# Substitutions in a minibinder against lumazine synthase

The target is bacterial 6,7-dimethyl-8-ribityllumazine synthase, an enzyme of riboflavin biosynthesis. The site combines a strand, the helices flanking it and nearby loops.

Target sequence: MGNMYSAKAVADGLKVAVCASRFNELVVTQLLDGALDALDRHSAGESDADVFWVPGSFELPATAKRLCDTGRYDGVLALGALIRGGTDHYDLLAAEVTKGLANLSMQSAVPVSFGVLTCDTLEQALERAGTKAGNKGADAMVSLIEMVNLSASIENPEE

Starting binder, 80 residues: SEYRLLKMKGLLQALYNAFASSTDPKVIEFIFDFFREVFEENGYDMKYVERAIEFLRQNPDASNDEFVALRDELVREAAQ

Backbone model:
């Protein structure tokens, strides 16, 4: 078997940007807390995150792209929550935000991860915004850390 | 190549993360269609994304660890 480039979830020395939507802010704050806790737990105190709050989930793809394009971050995380019945034009917005972030993650030079909830009820969203036992913001951050480290290995395989 | 296998591994993980963030059937079908398109455009064997999607359809509450077990199996098969 050739060299195994396993993505380690070691956050030391990484600078990440988090863009977070204020729509359903109480849920998104829980996602953010979980994401930042994950970042901290995967570092020896040298991880660094800038947090950018945007008005709504529609702004997430464009903002994440601008953050990627600055060249200042090793990775970008987008967080949001869309709840049916609490969001006008929910079906269109949920699809467009998901597609925008997914396309960005495939096109961007730096890894992009997202924890954007699309749920029928607030209860379903809160279930996915818990702490260690089910926080999708935390899951998205761990995935981001792994992808940042994997990308470094791909670009510099001899190191 | 090994880096293509690691990219496929990452794409499968992204599929699960997006799926697990939604309870909306329309968004979930969009996610499945999107990752099918990504696999096709990048020339991966479609059987791997289809097996991942079928697993998620049959196990809507699958944990990350349960999905990781399938993901790693698919990557091992693709390496052979």

All structures and binding changes here came from computational modelling, and none was measured. Each mutant was built from and compared with the parent sequence, meaning the best design up to that point. Substitutions always refer to the binder.

## Helix 2 and the approach from helix 1

F30D replaced a helix 2 phenylalanine that lay against the target's Thr98 and Lys99. Compared with the starting binder, it produced much tighter predicted binding and became the parent sequence. Asp30 touched target Ala95, and binder Gln13 gained a hydrogen bond to target Ser143. The ring may have fitted poorly, and an acid may suit the neighbourhood of Lys99, although no salt bridge appeared.

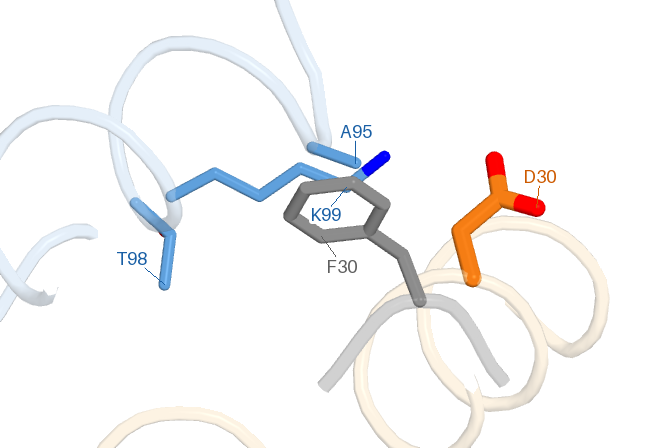
F30D beside target Ala95, Thr98 and Lys99, with the old side chain gray, the new one orange and target residues blue. Throughout, dashed lines are the polar contacts of just the one model drawn; the text follows the consensus of the predictions, so the two can differ.

V27A shortened a valine nestled against target Ala94, Ala95 and Thr118. When it was modelled, the complex was strongly destabilized. Alanine only grazed target Tyr90 and Thr118, suggesting that valine's two methyl groups filled space that mattered.

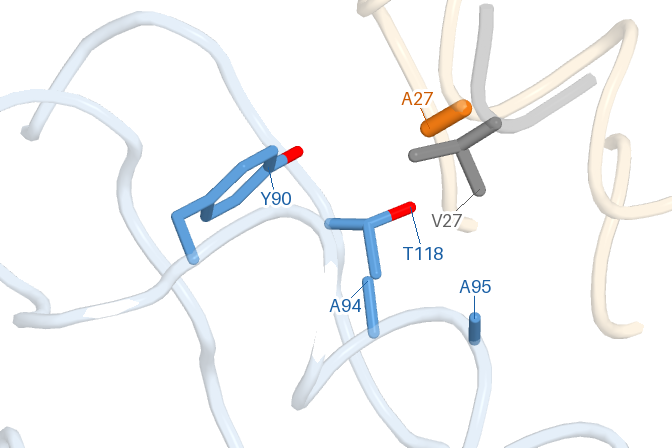
V27A with target Tyr90, Ala94, Ala95 and Thr118.

D24Y changed a loop aspartate that salt-bridged target Arg84 and hydrogen-bonded to Tyr90, close to the like-charged Asp120. If it were made, binding would be expected to suffer badly. Tyrosine leaned on all three and on target Asp91, but that contact apparently could not repay the lost polar bonds.

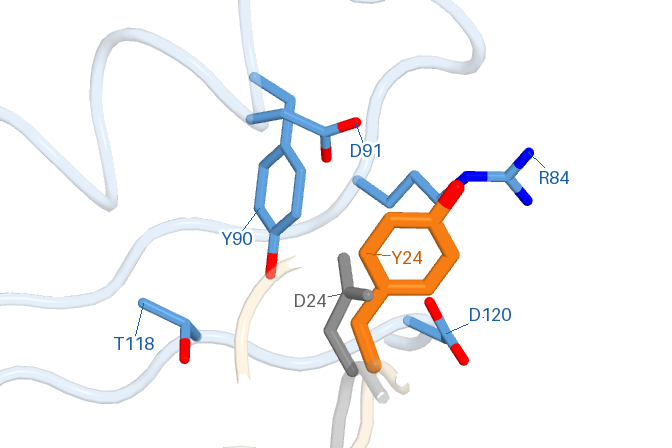
D24Y with target Arg84, Tyr90, Asp91 and Asp120.

A14M+D24S changed the same aspartate along with a helix 1 alanine touching target Phe114. The pair gave tighter predicted binding and was carried forward. Met14 reached target Leu101, Ala102 and Val112 as well as Phe114, while Ser24 hydrogen-bonded to target Arg84 and Asp120. Fuller hydrophobic packing, relief of charge repulsion or both could account for the gain.

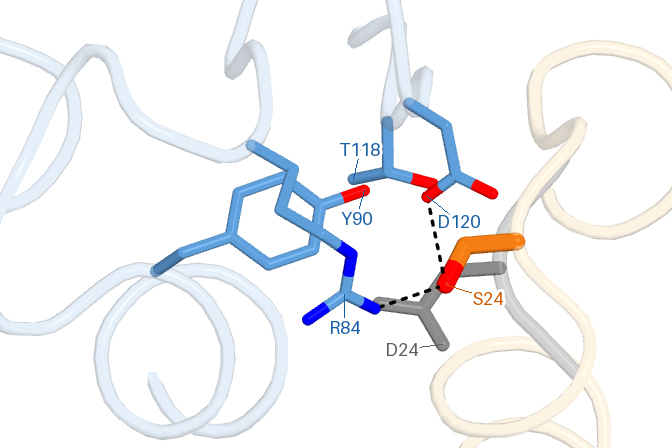
D24S with target Arg84, Tyr90 and Asp120.

E2A+S21T altered a glutamate that skimmed target Ile154 and a serine that touched target Leu117 and paired backbones with Thr118. The modelled complex was essentially unaffected, so the parent sequence stayed. Thr21 kept the pairing, which may matter more than its added contacts with target Val116 and Lys136.

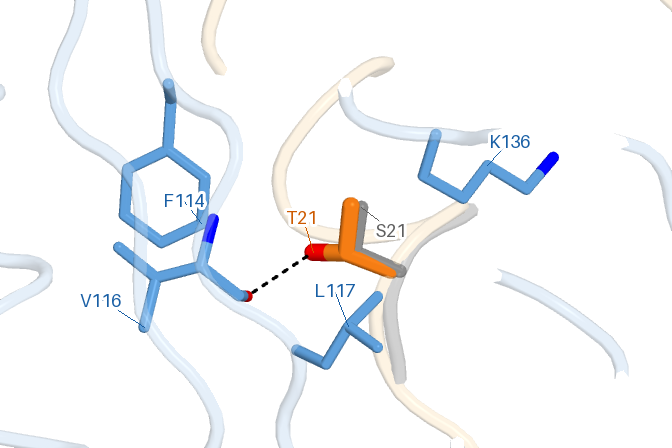
S21T with target Val116, Leu117 and Lys136.

## The face along the target's Ala95 to Met106 helix

F34I exchanged a ring resting on target Ala95, Thr98 and Lys99. Binding was predicted to improve, and Ile34 joined the parent sequence. It touched the same three residues, so the contacts alone do not explain the gain; perhaps a compact aliphatic group sat more comfortably between the helices.

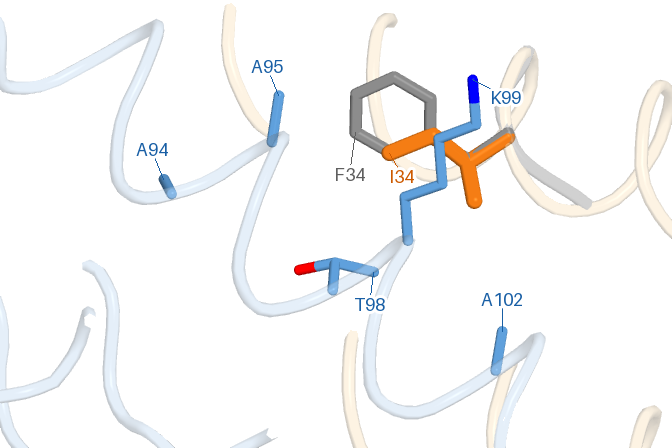
F34I with target Ala95, Thr98 and Lys99.

E37P removed a glutamate salt-bridged to target Lys99. Predicted binding was equivalent to that of the parent sequence. Proline made no lasting target contact, so the bridge seemed to contribute little, as is common when water competes for the charges.

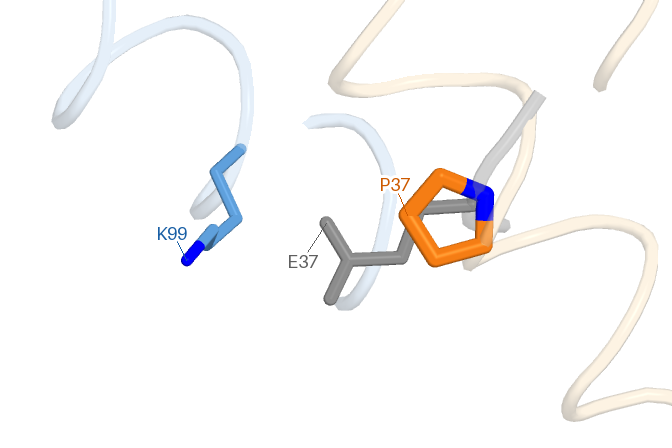
E37P with target Lys99.

F35V+E41L replaced a phenylalanine against target Ala102 and a glutamate just within reach of target Asn103. In the model, the complex was about as stable as before. Neither new side chain held a target contact, suggesting that both positions were peripheral.

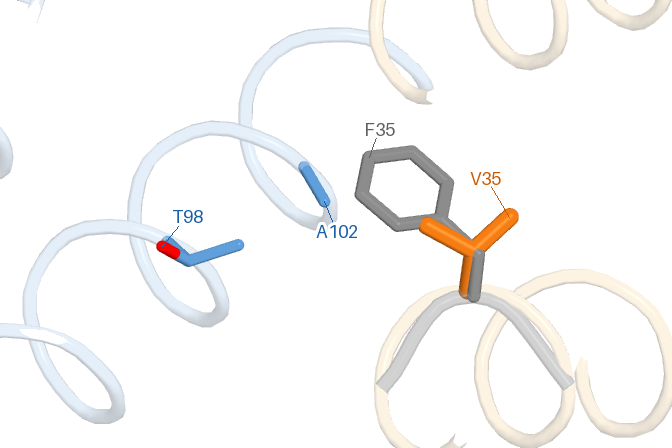
F35V with target Thr98 and Ala102.

## Contacts across helices 1 and 2

A18S added a hydroxyl to an alanine facing target Phe114. If it were made, binding would be expected to stay the same. Serine kept that contact, probably being small enough to use the same space.

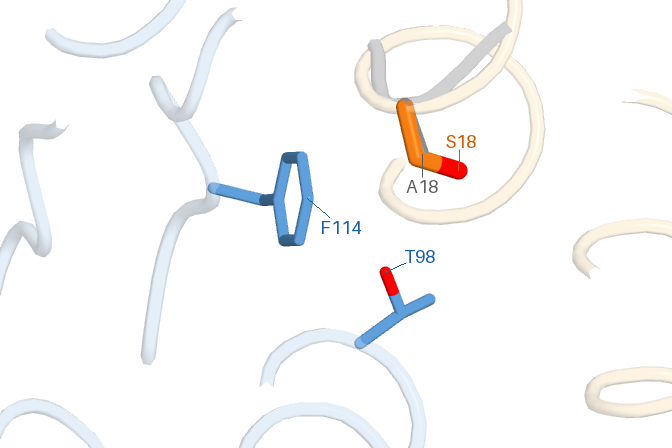
A18S with target Thr98 and Phe114.

K7R swapped a lysine that hydrogen-bonded to the target backbone at Ser105 and Ser108 and lay along Met106. It produced equivalent predicted binding. Arginine retained these contacts and added a bond to the Met106 backbone, but lysine apparently served the site well enough.

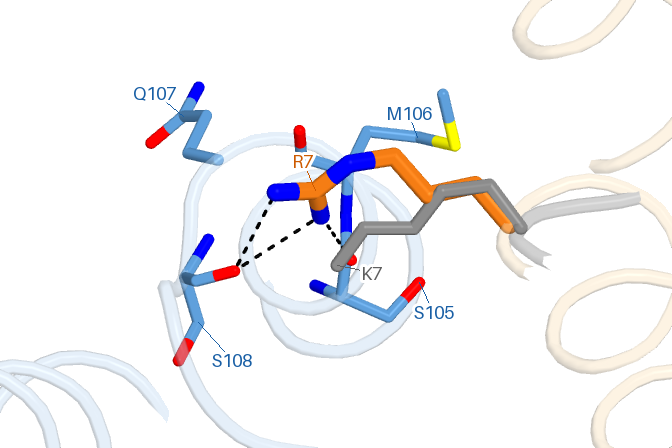
K7R with target Ser105, Met106 and Ser108.

I34Y put a ring where isoleucine met target Ala95, Thr98 and Lys99. The modelled complex was destabilized, and Ile34 stayed. Tyrosine had the same neighbours, but both aromatics had now trailed isoleucine, which pointed to size or shape as the cause.

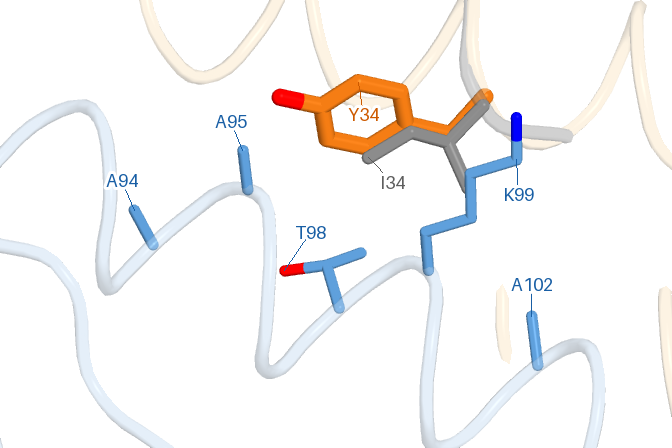
I34Y with target Ala95, Thr98 and Lys99.

E37G took away the side chain paired with target Lys99. Binding was predicted to be untouched. Glycine, like proline, made no stable target contact, supporting the inference that this salt bridge was dispensable.

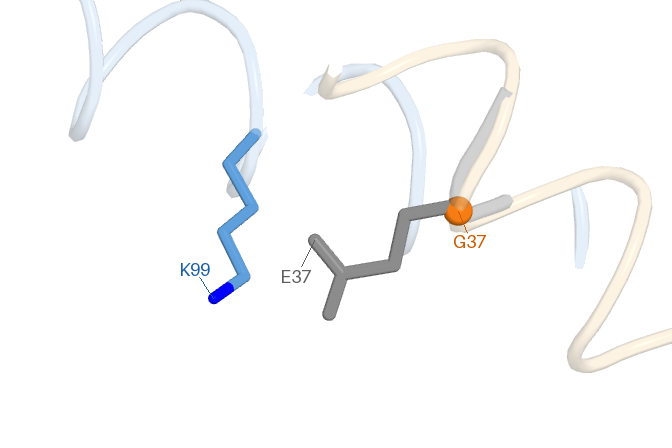
E37G with target Lys99.

## Helix 1 and its surroundings

K9E reversed the charge of a lysine lying against target Met147. Predicted binding matched that of the parent sequence. Glutamate touched target Leu150 instead, and binder Arg71 lost its salt bridge to target Glu146, suggesting that neither original contact was essential.

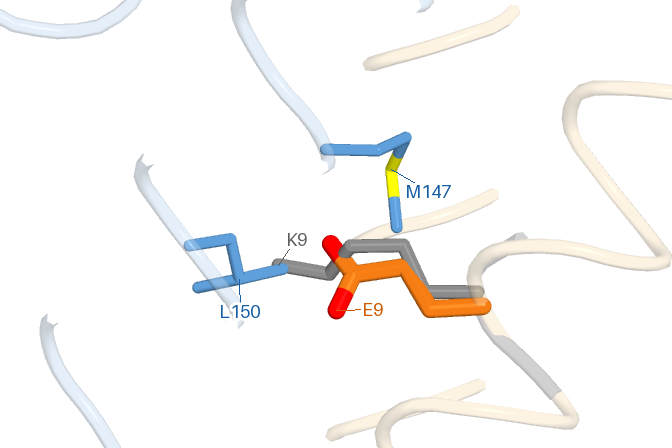
K9E with target Met147 and Leu150.

E2Q+R71H changed the glutamate near target Ile154 and the arginine paired with target Glu146. When it was modelled, the complex was essentially unaffected. Gln2 only brushed target Asn3, Tyr5 and Ile154, and His71 had no consistent partner, so this edge probably contributed little.

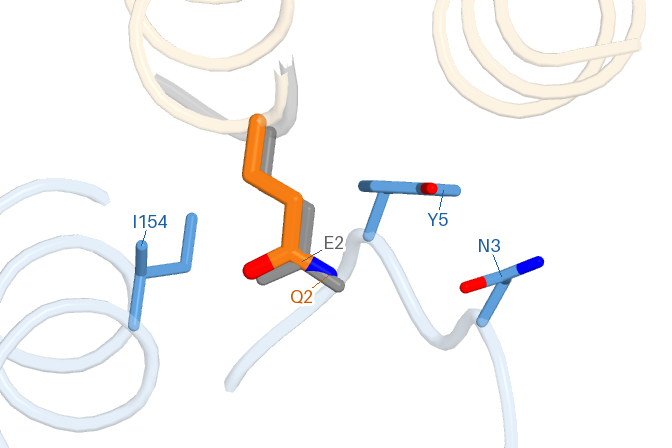
E2Q with target Asn3, Tyr5 and Ile154.

M14I+F35V replaced the methionine spanning target Leu101, Ala102, Val112 and Phe114, plus the phenylalanine on Ala102. Binding would be expected to remain about the same. Ile14 kept only Phe114, and Val35 again lost contact. Methionine's reach therefore looked optional, hinting that D24S mattered in the earlier pair, though it was never tested alone.

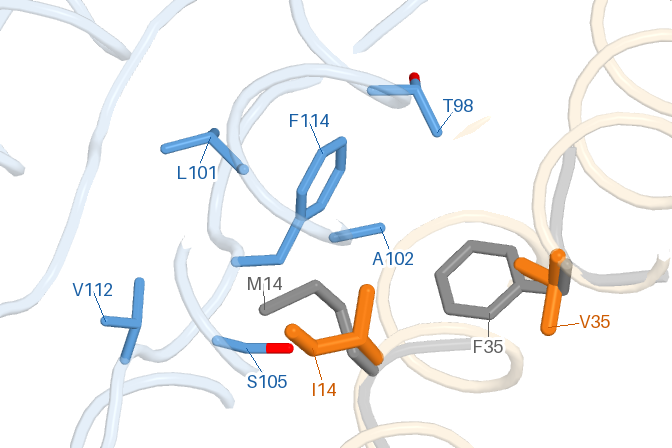
M14I+F35V with target Leu101, Ala102, Val112 and Phe114.

K9A trimmed the lysine beside target Met147. It gave equivalent predicted binding. Alanine scarcely reached the methionine, so binder position 9 appeared to need neither length nor charge.

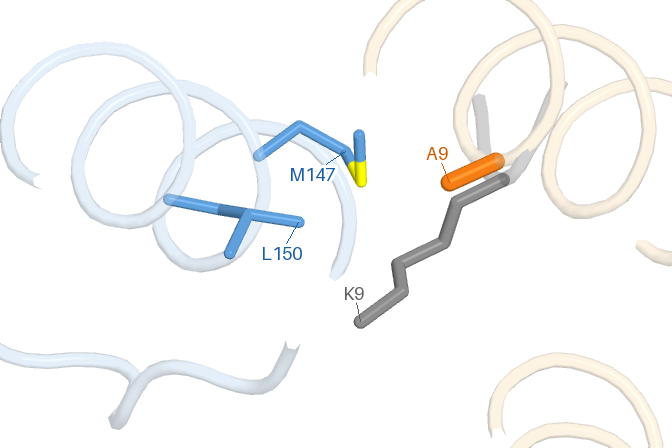
K9A with target Met147 and Leu150.

## The loop and the flanking helices

T23Q altered a loop threonine that paired backbones with target Thr118, touched Cys119, Gln124 and Arg128, and hydrogen-bonded to Gln124 and the Asp120 backbone. Modelled stability was about unchanged. Glutamine preserved the pairing and packing, and a new hydrogen bond to target Arg128 may have offset those it lost.

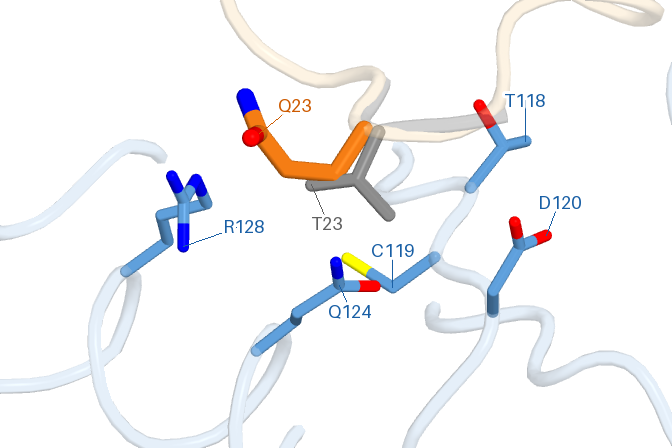
T23Q with target Thr118, Cys119, Asp120, Gln124 and Arg128.

K9H+N17V changed the lysine on target Met147 and an asparagine hydrogen-bonded to target Ser143. Binding was predicted to be compromised. His9 touched target Met147 and Leu150, Val17 made only glancing contact with target Phe114 and Ser143, and binder Ser24 traded its bonds to target Tyr90 and Asp120 for one to Arg84. Since position 9 had tolerated other substitutions, N17V was the likelier cause, although it was not isolated.

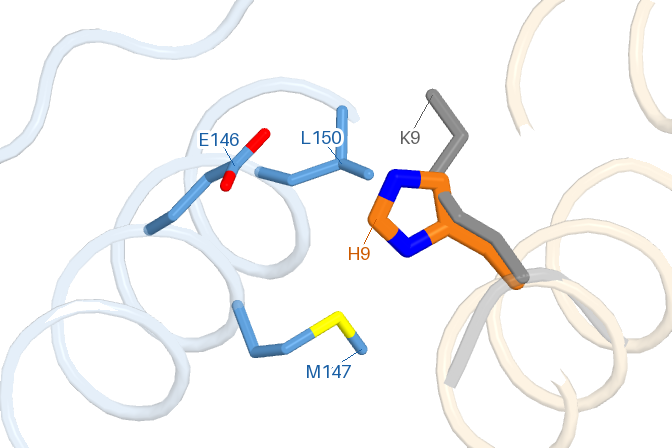
K9H with target Glu146, Met147 and Leu150.

V38N replaced a valine that lightly touched target Ala102, Asn103 and Met106. Compared with the parent sequence, it produced equivalent predicted binding. Asparagine hydrogen-bonded to Asn103, perhaps gaining only what it gave up in bonds to water.

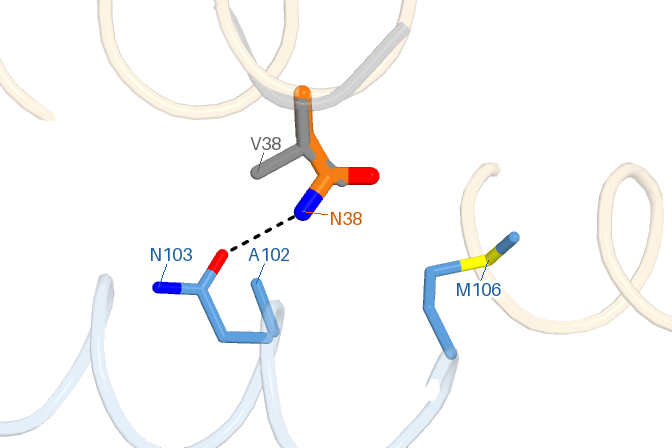
V38N with target Ala102, Asn103 and Met106.

## The whole interface

The best design carried F30D+A14M+D24S+F34I. Its interface was modelled with confidence, and its predicted binding was far better than that of the start.

Final sequence: SEYRLLKMKGLLQMLYNAFASSTSPKVIEDIFDIFREVFEENGYDMKYVERAIEFLRQNPDASNDEFVALRDELVREAAQ

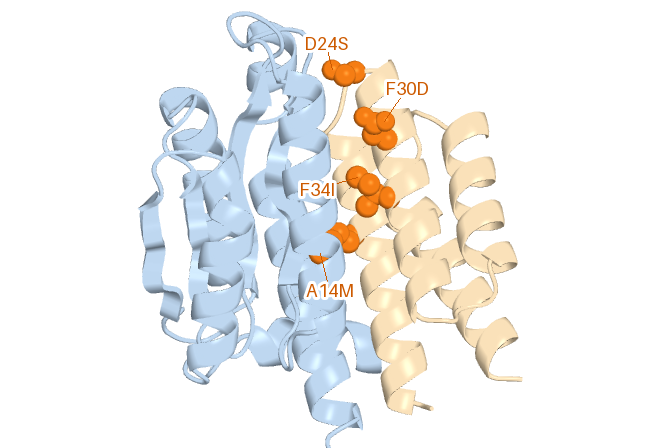
The final complex, with the target pale blue, the binder pale orange and side chains that differ from the start as orange spheres.

The predictions favor a binder whose residues 21 to 23 hydrogen-bond to the target backbone at Thr118, followed by a small polar residue at 24, probably best left uncharged beside target Asp120. On helix 2, they favor valine at 27 and isoleucine at 34 against the target helix, with aspartate over phenylalanine at 30. On helix 1, methionine or isoleucine at 14 suits target Phe114, and Asn17 is probably worth keeping as a partner for target Ser143.

They argue against aromatic rings at binder positions 24, 30 and 34, and against shrinking Val27. Positions 2, 9, 35, 37, 38, 41 and 71 looked permissive, and extra hydrogen bonds or salt bridges around the edge brought no clear predicted benefit.